The target is the Skp1_POZ domain-containing protein from Hymenolepis diminuta.

Target sequence: MRVKFRTSDKQIICLGNDVLSKMKLLRRYVDSERKYIEADEIIEDLPFLHSAEVQLIKRWCDLHKNNPENEKSAANDRAFFEQNRPYILNILDAAFKLEIDSLLDACILYLDDELQKGNFEEVWQRFFGLM

Starting minibinder sequence: MSFEEKLEELLEEAREAVERVLEEVPEGDPDLKRERLIQEFEIFAIKVSEAAPGVPQAERAEAYRRMIRVILSQ

Backbone model:
Amino acid sequence: MRVKFRTSDKQIICLGNDVLSKMKLLRRYVDSERKYIEADEIIEDLPFLHSAEVQLIKRWCDLHKNNPENEKSAANDRAFFEQNRPYILNILDAAFKLEIDSLLDACILYLDDELQKGNFEEVWQRFFGLM
Amino acid sequence: MSFEEKLEELLEEAREAVERVLEEVPEGDPDLKRERLIQEFEIFAIKVSEAAPGVPQAERAEAYRRMIRVILSQ
Repeated sequence: MRVKFRTSDKQIICLGNDVLSKMKLLRRYVDSERKYIEADEIIEDLPFLHSAEVQLIKRWCDLHKNNPENEKSAANDRAFFEQNRPYILNILDAAFKLEIDSLLDACILYLDDELQKGNFEEVWQRFFGLM
Repeated sequence: MSFEEKLEELLEEAREAVERVLEEVPEGDPDLKRERLIQEFEIFAIKVSEAAPGVPQAERAEAYRRMIRVILSQ
């Protein structure tokens, strides 16, 4: 099943079952409205998400398509968050609002690892950096 | 003091800090608001690490989840 959504920036995105199954909020919404959504022509609103955030989530879901818990999956998560480091809070917010538990957990674990590695020195420099 | 008792203290401090951010940041400056809230999360994370060295990662992750709820419930 594929459902079309309109984002806050008015972009039309299409989400299939592989992505929707991870988004508990949207899965419950689609299930409750399924008889009105089964046609491909219906477009639902996602006014709290920008299309860029949705594309990032789709990329993460693609990395987990077969979803085996192994070293390759963990390495893919680290690479994904490294590539998108400036958007970490945006990803957290989106995962929280959409109830994507696996993405939220992965993001929190990445942040914990980074803070343990760059704890006092990194945070100190960020807040009290050279004048 | 147990880690859970210290964590509750840190969460109350964090809640107060978030309230100050919301009071201090001008209406309509979402970039500054975001920057200030990121700073409060990082301060909280450091204090958690300092309060109990050797706390299991699952407990730190839960502490971060609770702080994120403080930030996002605003």

All structures and binding outcomes here were predicted by computation, and none was measured.

## Candidate 1

We began with R34E/E50D on the binder's second helix and R69E on its third. The starting design could not be placed reliably on the target, so the old residues had no known partners.

Predicted binding, given R34E/E50D/R69E, rose, and this became the best design so far. Glu69 lay against the target's Phe96, while Glu34 and Asp50 found no lasting partner. Since the edits came together, we could not credit any one of them.

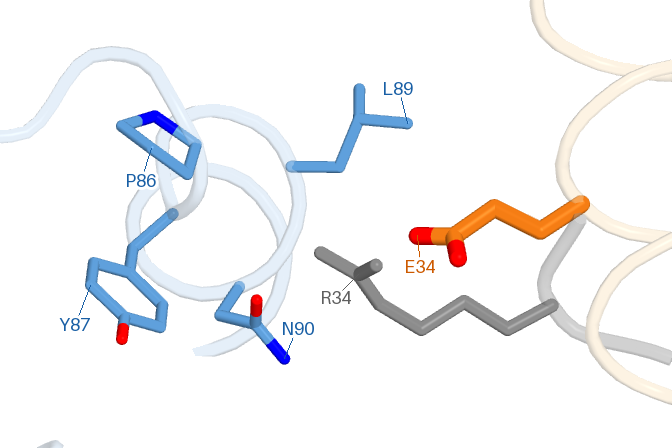
R34E near the target's Pro86, Tyr87, Leu89 and Asn90, with the old side chain gray, the new one orange and target residues blue. Each close-up shows one of several predicted models, with close polar atoms joined by dashes; only those that persist from model to model count as bonds in the text.

## Candidate 2

Next came E34R alone, restoring arginine where Glu34 had no consistent contact with the target.

Against the best design so far, E34R was predicted to bind far more weakly. The binder's placement became uncertain again, which the contacts did not explain. We kept Glu34.

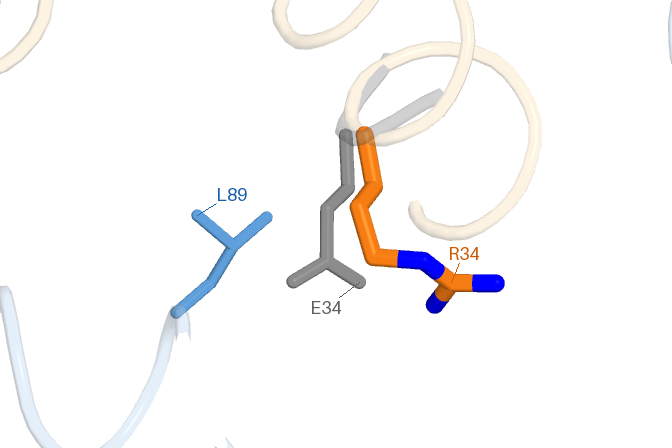
E34R near the target's Leu89, with the variant overlaid on the earlier pose.

## Candidate 3

Here we had I46Q/Q57W. The binder's Ile46 rested on the target's Phe120, while Gln57 lay against target Leu109 and hydrogen-bonded to Asp112 and Asp113.

I46Q/Q57W was computed to be highly unfavorable for binding, leaving no dependable pose. Glutamine is a polar partner for an aromatic ring, and bulky tryptophan cannot reproduce an amide's hydrogen bonding, so either edit could have been responsible.

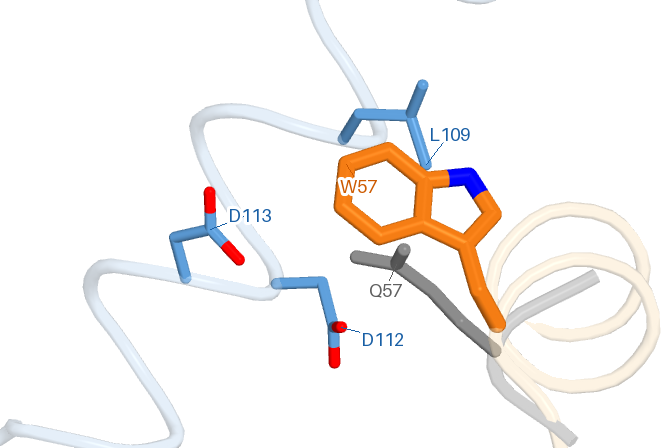
Q57W overlaid on the earlier pose, beside the target's Leu109, Asp112 and Asp113.

## Candidate 4

I38V/Q57H shortened the binder's Ile38, which touched the target's Leu89, and put a ring in place of the glutamine bonded to target Asp112 and Asp113.

Modelled binding, given I38V/Q57H, dropped, and the pose was unresolved. Valine may have fallen short of the leucine, or histidine may have held its hydrogen-bonding atoms at the wrong angle.

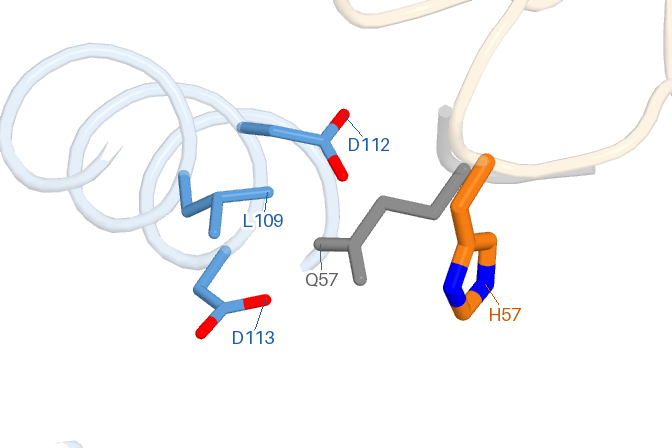
Q57H overlaid on the earlier pose, with the target's Leu109, Asp112 and Asp113.

## Candidate 5

In F41H/Q57L, the binder's Phe41 had no regular partner on the target, while Gln57 still met target Leu109, Asp112 and Asp113.

Compared with the best design so far, F41H/Q57L was far weaker in prediction and could not be positioned with confidence. Leucine's side chain cannot hydrogen-bond to aspartates, though losing the hydrophobic Phe41 might also have unsettled the binder itself.

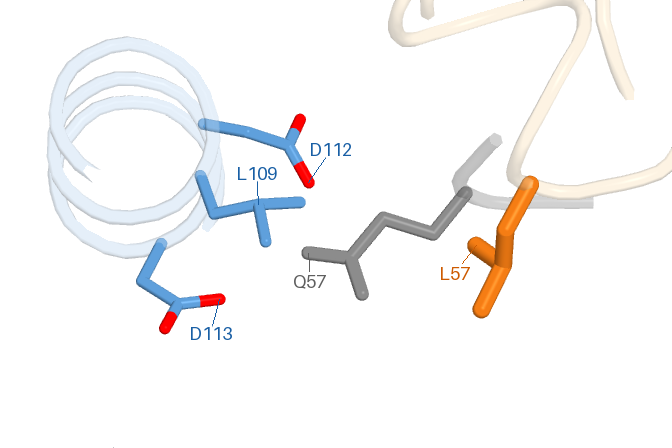
Q57L overlaid on the earlier pose, next to the target's Leu109, Asp112 and Asp113.

## Candidate 6

Then came A45E/Q57R/E69A. The binder's Ala45 grazed the target's Leu115, Gln57 bonded to the target's aspartate pair, and Glu69 leaned on target Phe96.

A45E/Q57R/E69A was predicted to be unfavorable for binding, and no reliable pose emerged. A charge beside a leucine, altered hydrogen bonding and less cover for Phe96 were all plausible costs. We still carried only candidate 1 forward.

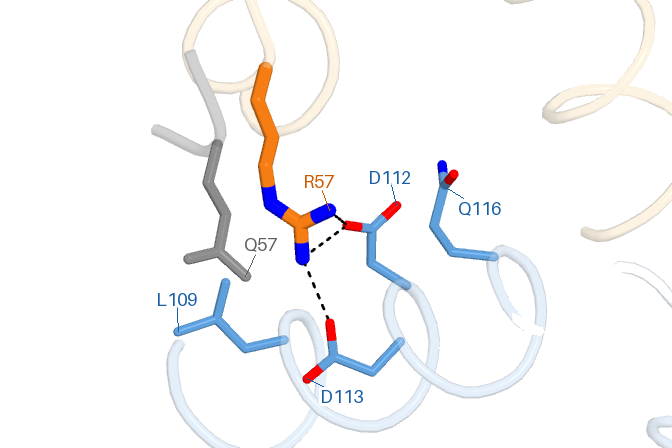
Q57R beside the target's Leu109, Asp112, Asp113 and Gln116.

## Candidate 7

E34A/L72F changed the binder's unpartnered Glu34 and its Leu72, which sat against the target's Phe96.

Expected binding, given E34A/L72F, stayed about level. Ala34 brushed target Leu89, and Phe72 spread across target Leu89, Leu92, Asp93 and Phe96. The binder's Ile68 also reached target Leu104. Touching more of the surface brought no evident gain, and neither edit was kept.

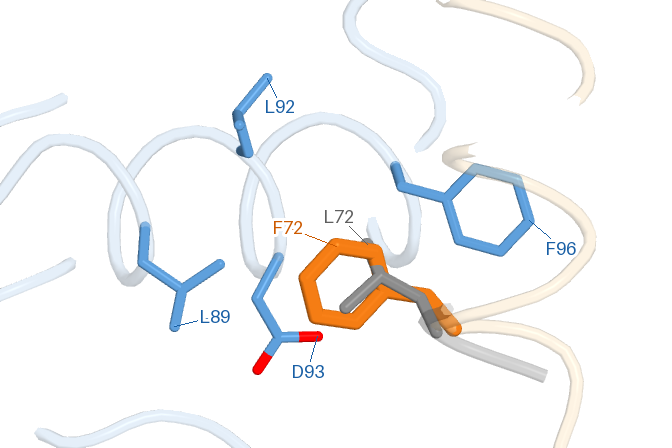
L72F among the target's Leu89, Leu92, Asp93 and Phe96.

## Candidate 8

E42L/E69L replaced two binder glutamates: Glu42, against the target's Phe120, and Glu69, against its Phe96.

Beside the best design so far, E42L/E69L was predicted to be stronger, and it took over that role. Leu42 now nestled against target Trp124 and Phe128, and Leu69 kept Phe96. The binder's Ile68 also met Phe96, while it and Tyr64 left target Ile108. Aromatic surfaces probably suited leucine better than a carboxylate, which is costly to strip of water, but we could not divide the gain between the edits.

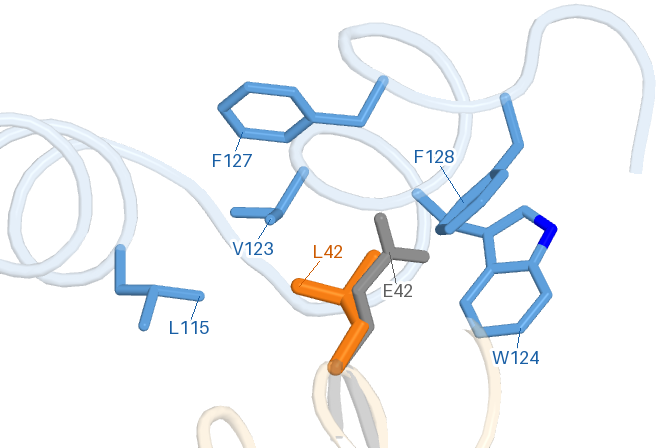
E42L with the target's Leu115, Val123, Trp124, Phe127 and Phe128, the old binder overlaid on the new pose.

## Candidate 9

Now we had Q57R by itself. The binder's Gln57 touched the target's Leu109 and Asp112 and hydrogen-bonded to Asp112 and Asp113.

Q57R was modelled as unfavorable for binding, so Gln57 stayed. Yet Arg57 formed salt bridges with both aspartates and a hydrogen bond to the backbone of Leu109. Elsewhere, binder Phe41 gained target Leu111, and binder Tyr64 regained target Ile108. These contacts did not account for the loss. Perhaps the shorter, neutral amide fitted at less cost in water and flexibility.

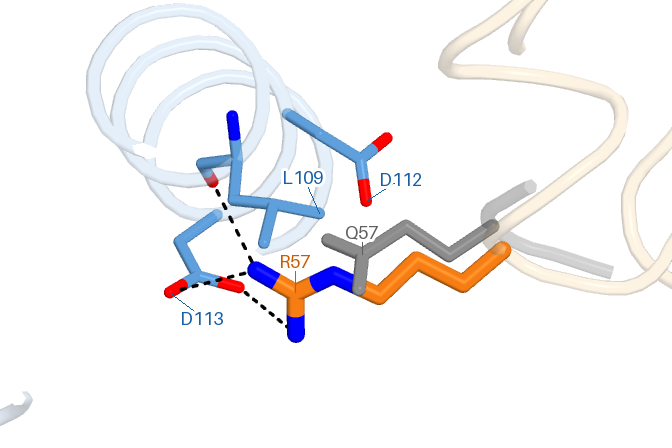
Q57R with the target's Leu109, Asp112 and Asp113.

## Candidate 10

L42R/A45L/R60L changed three binder residues. Leu42 sat against the target's Trp124 and Phe128, Ala45 skimmed its Leu115, and Arg60 formed a salt bridge with its Asp112 while touching Gln116.

Computed binding, given L42R/A45L/R60L, dropped steeply, with no trustworthy pose. Charge entering an aromatic patch, crowding at position 45 or the missing salt bridge could each have contributed.

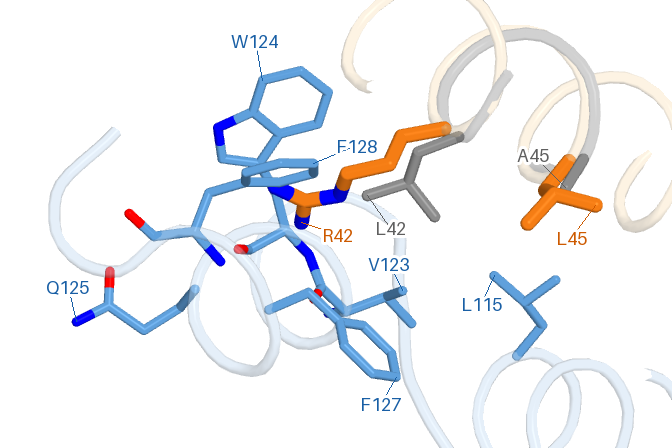
L42R and A45L overlaid on the earlier pose, near the target's Leu115, Trp124, Phe127 and Phe128.

## Candidate 11

E34R came up again, this time in the design carrying Leu42 and Leu69. The binder's Glu34 made only glancing contact with the target's Asn90.

Relative to the best design so far, E34R was predicted to bind far more strongly, and we carried it forward. Arg34 formed salt bridges with target Glu53 and Asp93 and hydrogen-bonded to the backbone of Asn90, despite the like charge of target Lys97 nearby. The binder's Ile38, Phe41 and Ser49 gained target Asp93, Leu111 and Leu115, respectively.

The same edit had been very costly in candidate 2. The intervening leucines may have seated the binder so that arginine could reach this acidic site. An edit's value depended on the design around it.

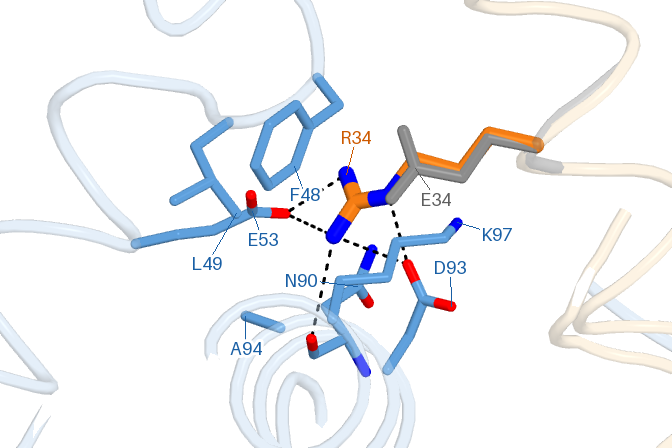
E34R with the target's Glu53, Asn90, Asp93 and Lys97, the old binder overlaid on the new pose.

## Candidate 12

In I43V/R60Y, the binder's Ile43 had no persistent target contact. Arg60 lay along the target's Asp112 and Gln116, forming a salt bridge with the aspartate.

I43V/R60Y was predicted to be very unfavorable for binding, and the placement became doubtful. Losing the charge pair was the more obvious suspect, although valine could have disturbed the binder's own packing.

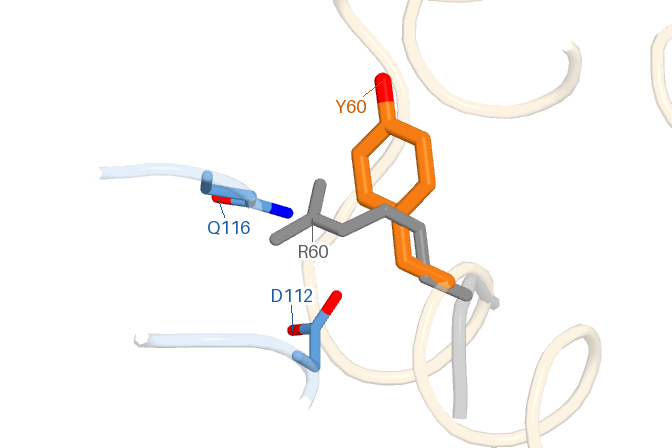
R60Y beside the target's Asp112 and Gln116.

## Candidate 13

R34E/I38P altered the binder's Arg34, bonded to the target's Glu53, Asp93 and Asn90, and Ile38, which touched target Leu89, Asp93 and Phe127.

Predicted binding, given R34E/I38P, dropped sharply. Glu34 held no lasting contact, and Pro38 met target Leu89 and Phe128. The binder's Leu42, Ser49 and Ser73 lost target Leu89, Leu115 and Phe96, respectively, though small gains appeared elsewhere. Undoing candidate 11 could alone explain a large loss, and proline may also have strained the helix.

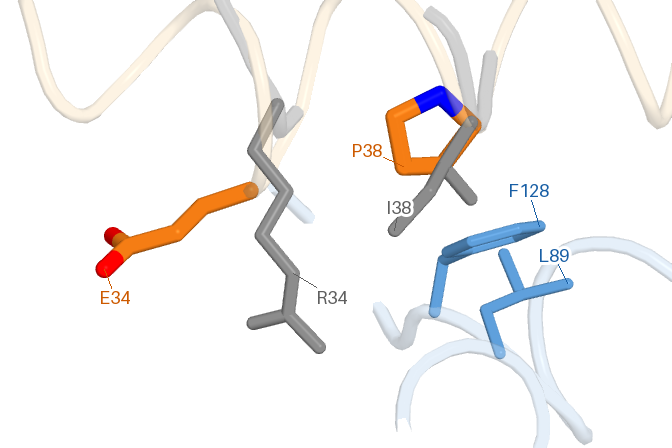
R34E and I38P with the target's Leu89 and Phe128, the old binder overlaid on the new pose.

## Candidate 14

L42V was a single edit to the binder leucine that lay among the target's Leu89, Trp124, Phe127 and Phe128.

Set against the best design so far, L42V was computed to be far weaker, without a settled pose. Being hydrophobic was apparently not enough. Valine is shorter and branches next to the backbone, so it probably filled this patch poorly and suited the helix less well.

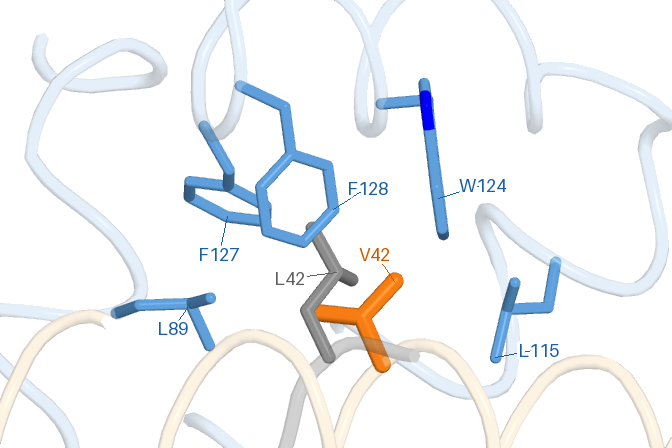
L42V among the target's Leu89, Leu115, Trp124, Phe127 and Phe128.

## Candidate 15

R34S/R60Q replaced two binder arginines, Arg34 paired with the target's Glu53 and Asp93, and Arg60 paired with its Asp112.

R34S/R60Q was modelled as strongly unfavorable for binding, and the binder had no clear position. Neither neutral replacement can form a salt bridge, which likely mattered, but their shares of the loss were unknown.

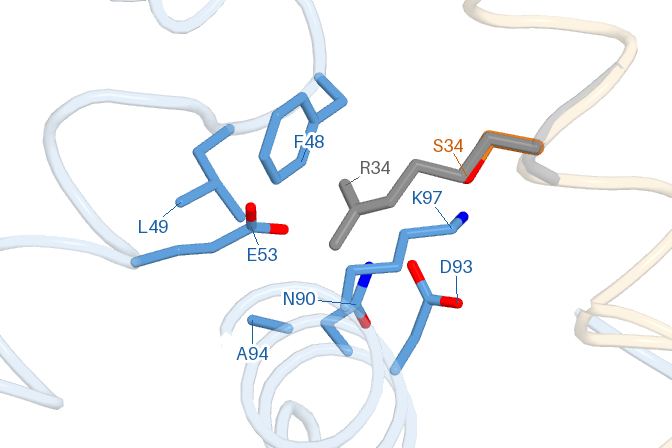
R34S overlaid on the earlier pose, near the target's Glu53, Asn90, Asp93 and Lys97.

## Candidate 16

R34F changed only the binder's Arg34, the partner of target Glu53, Asp93 and the Asn90 backbone.

Expected binding, given R34F, fell a long way. Phe34 found no stable partner, binder Phe41 lost target Leu89, and binder Ser49 and Tyr64 lost target Leu115. Bulk did not substitute for arginine, suggesting that its charge and hydrogen bonds helped hold the wider interface in place.

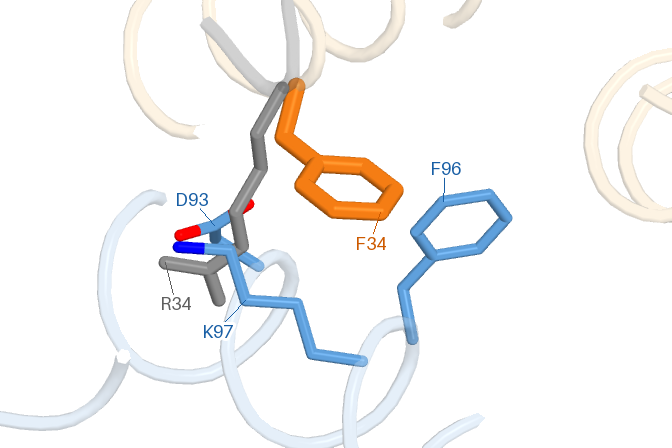
R34F near the target's Asp93, Phe96 and Lys97, the old binder overlaid on the new pose.

## Candidate 17

In R65N/L69M, the binder's Arg65 formed a salt bridge with the target's Asp105 and lay against its Ile108, while Leu69 rested on target Phe96.

Compared with the best design so far, R65N/L69M was predicted to be far weaker, and its pose was uncertain. Asparagine lacks arginine's reach and charge, making it the likelier cause, but the more flexible methionine was not tested separately.

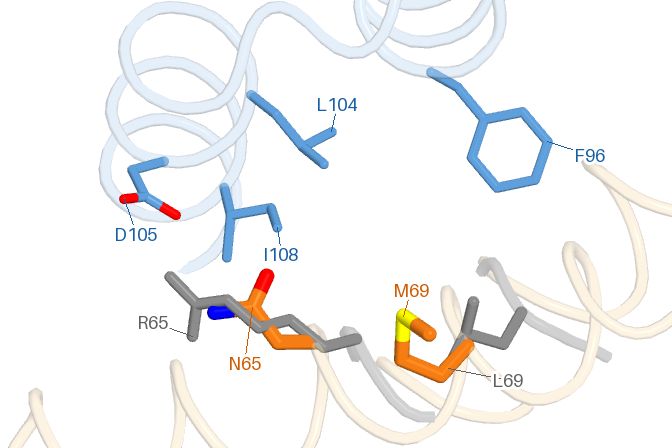
R65N and L69M with the target's Phe96, Leu104, Asp105 and Ile108.

## The design and its target

The best design overall was candidate 11: MSFEEKLEELLEEAREAVERVLEEVPEGDPDLKRERLIQEFLIFAIKVSDAAPGVPQAERAEAYRRMILVILSQ

It differed from the start by E42L/E50D/R69L, with Arg34 back in its original place. Its predicted binding was far better, and its interface was modelled with confidence.

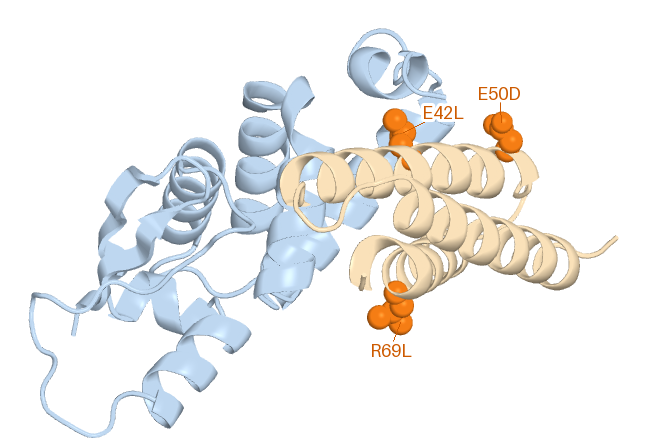
The final complex, with the target pale blue, the binder pale orange and side chains that differ from the start as orange spheres.

The predictions favored a hydrophobic center on the binder's second and third helices. Leu42 met the target's Leu89, Trp124, Phe127 and Phe128, flanked by binder Ile38 and Phe41, with Ile46 on target Phe120. Binder Ile68, Leu69 and Leu72 gathered around target Phe96, and Tyr64 lay across target Ile108, Asp112 and Leu115.

Around that center, the predictions favored partners for the target's acids: binder Arg34 for Glu53 and Asp93, once the leucines were present, and Gln57 for Asp112 and Asp113. They also supported keeping binder Arg60 for target Asp112 and Arg65 for target Asp105, although these were only changed alongside other residues.

They argued against shortening or charging position 42, removing those arginines or putting proline in the second helix. They also argued against assuming that every acid wants a positive partner, since at binder position 57 a neutral glutamine was predicted to bind better than arginine.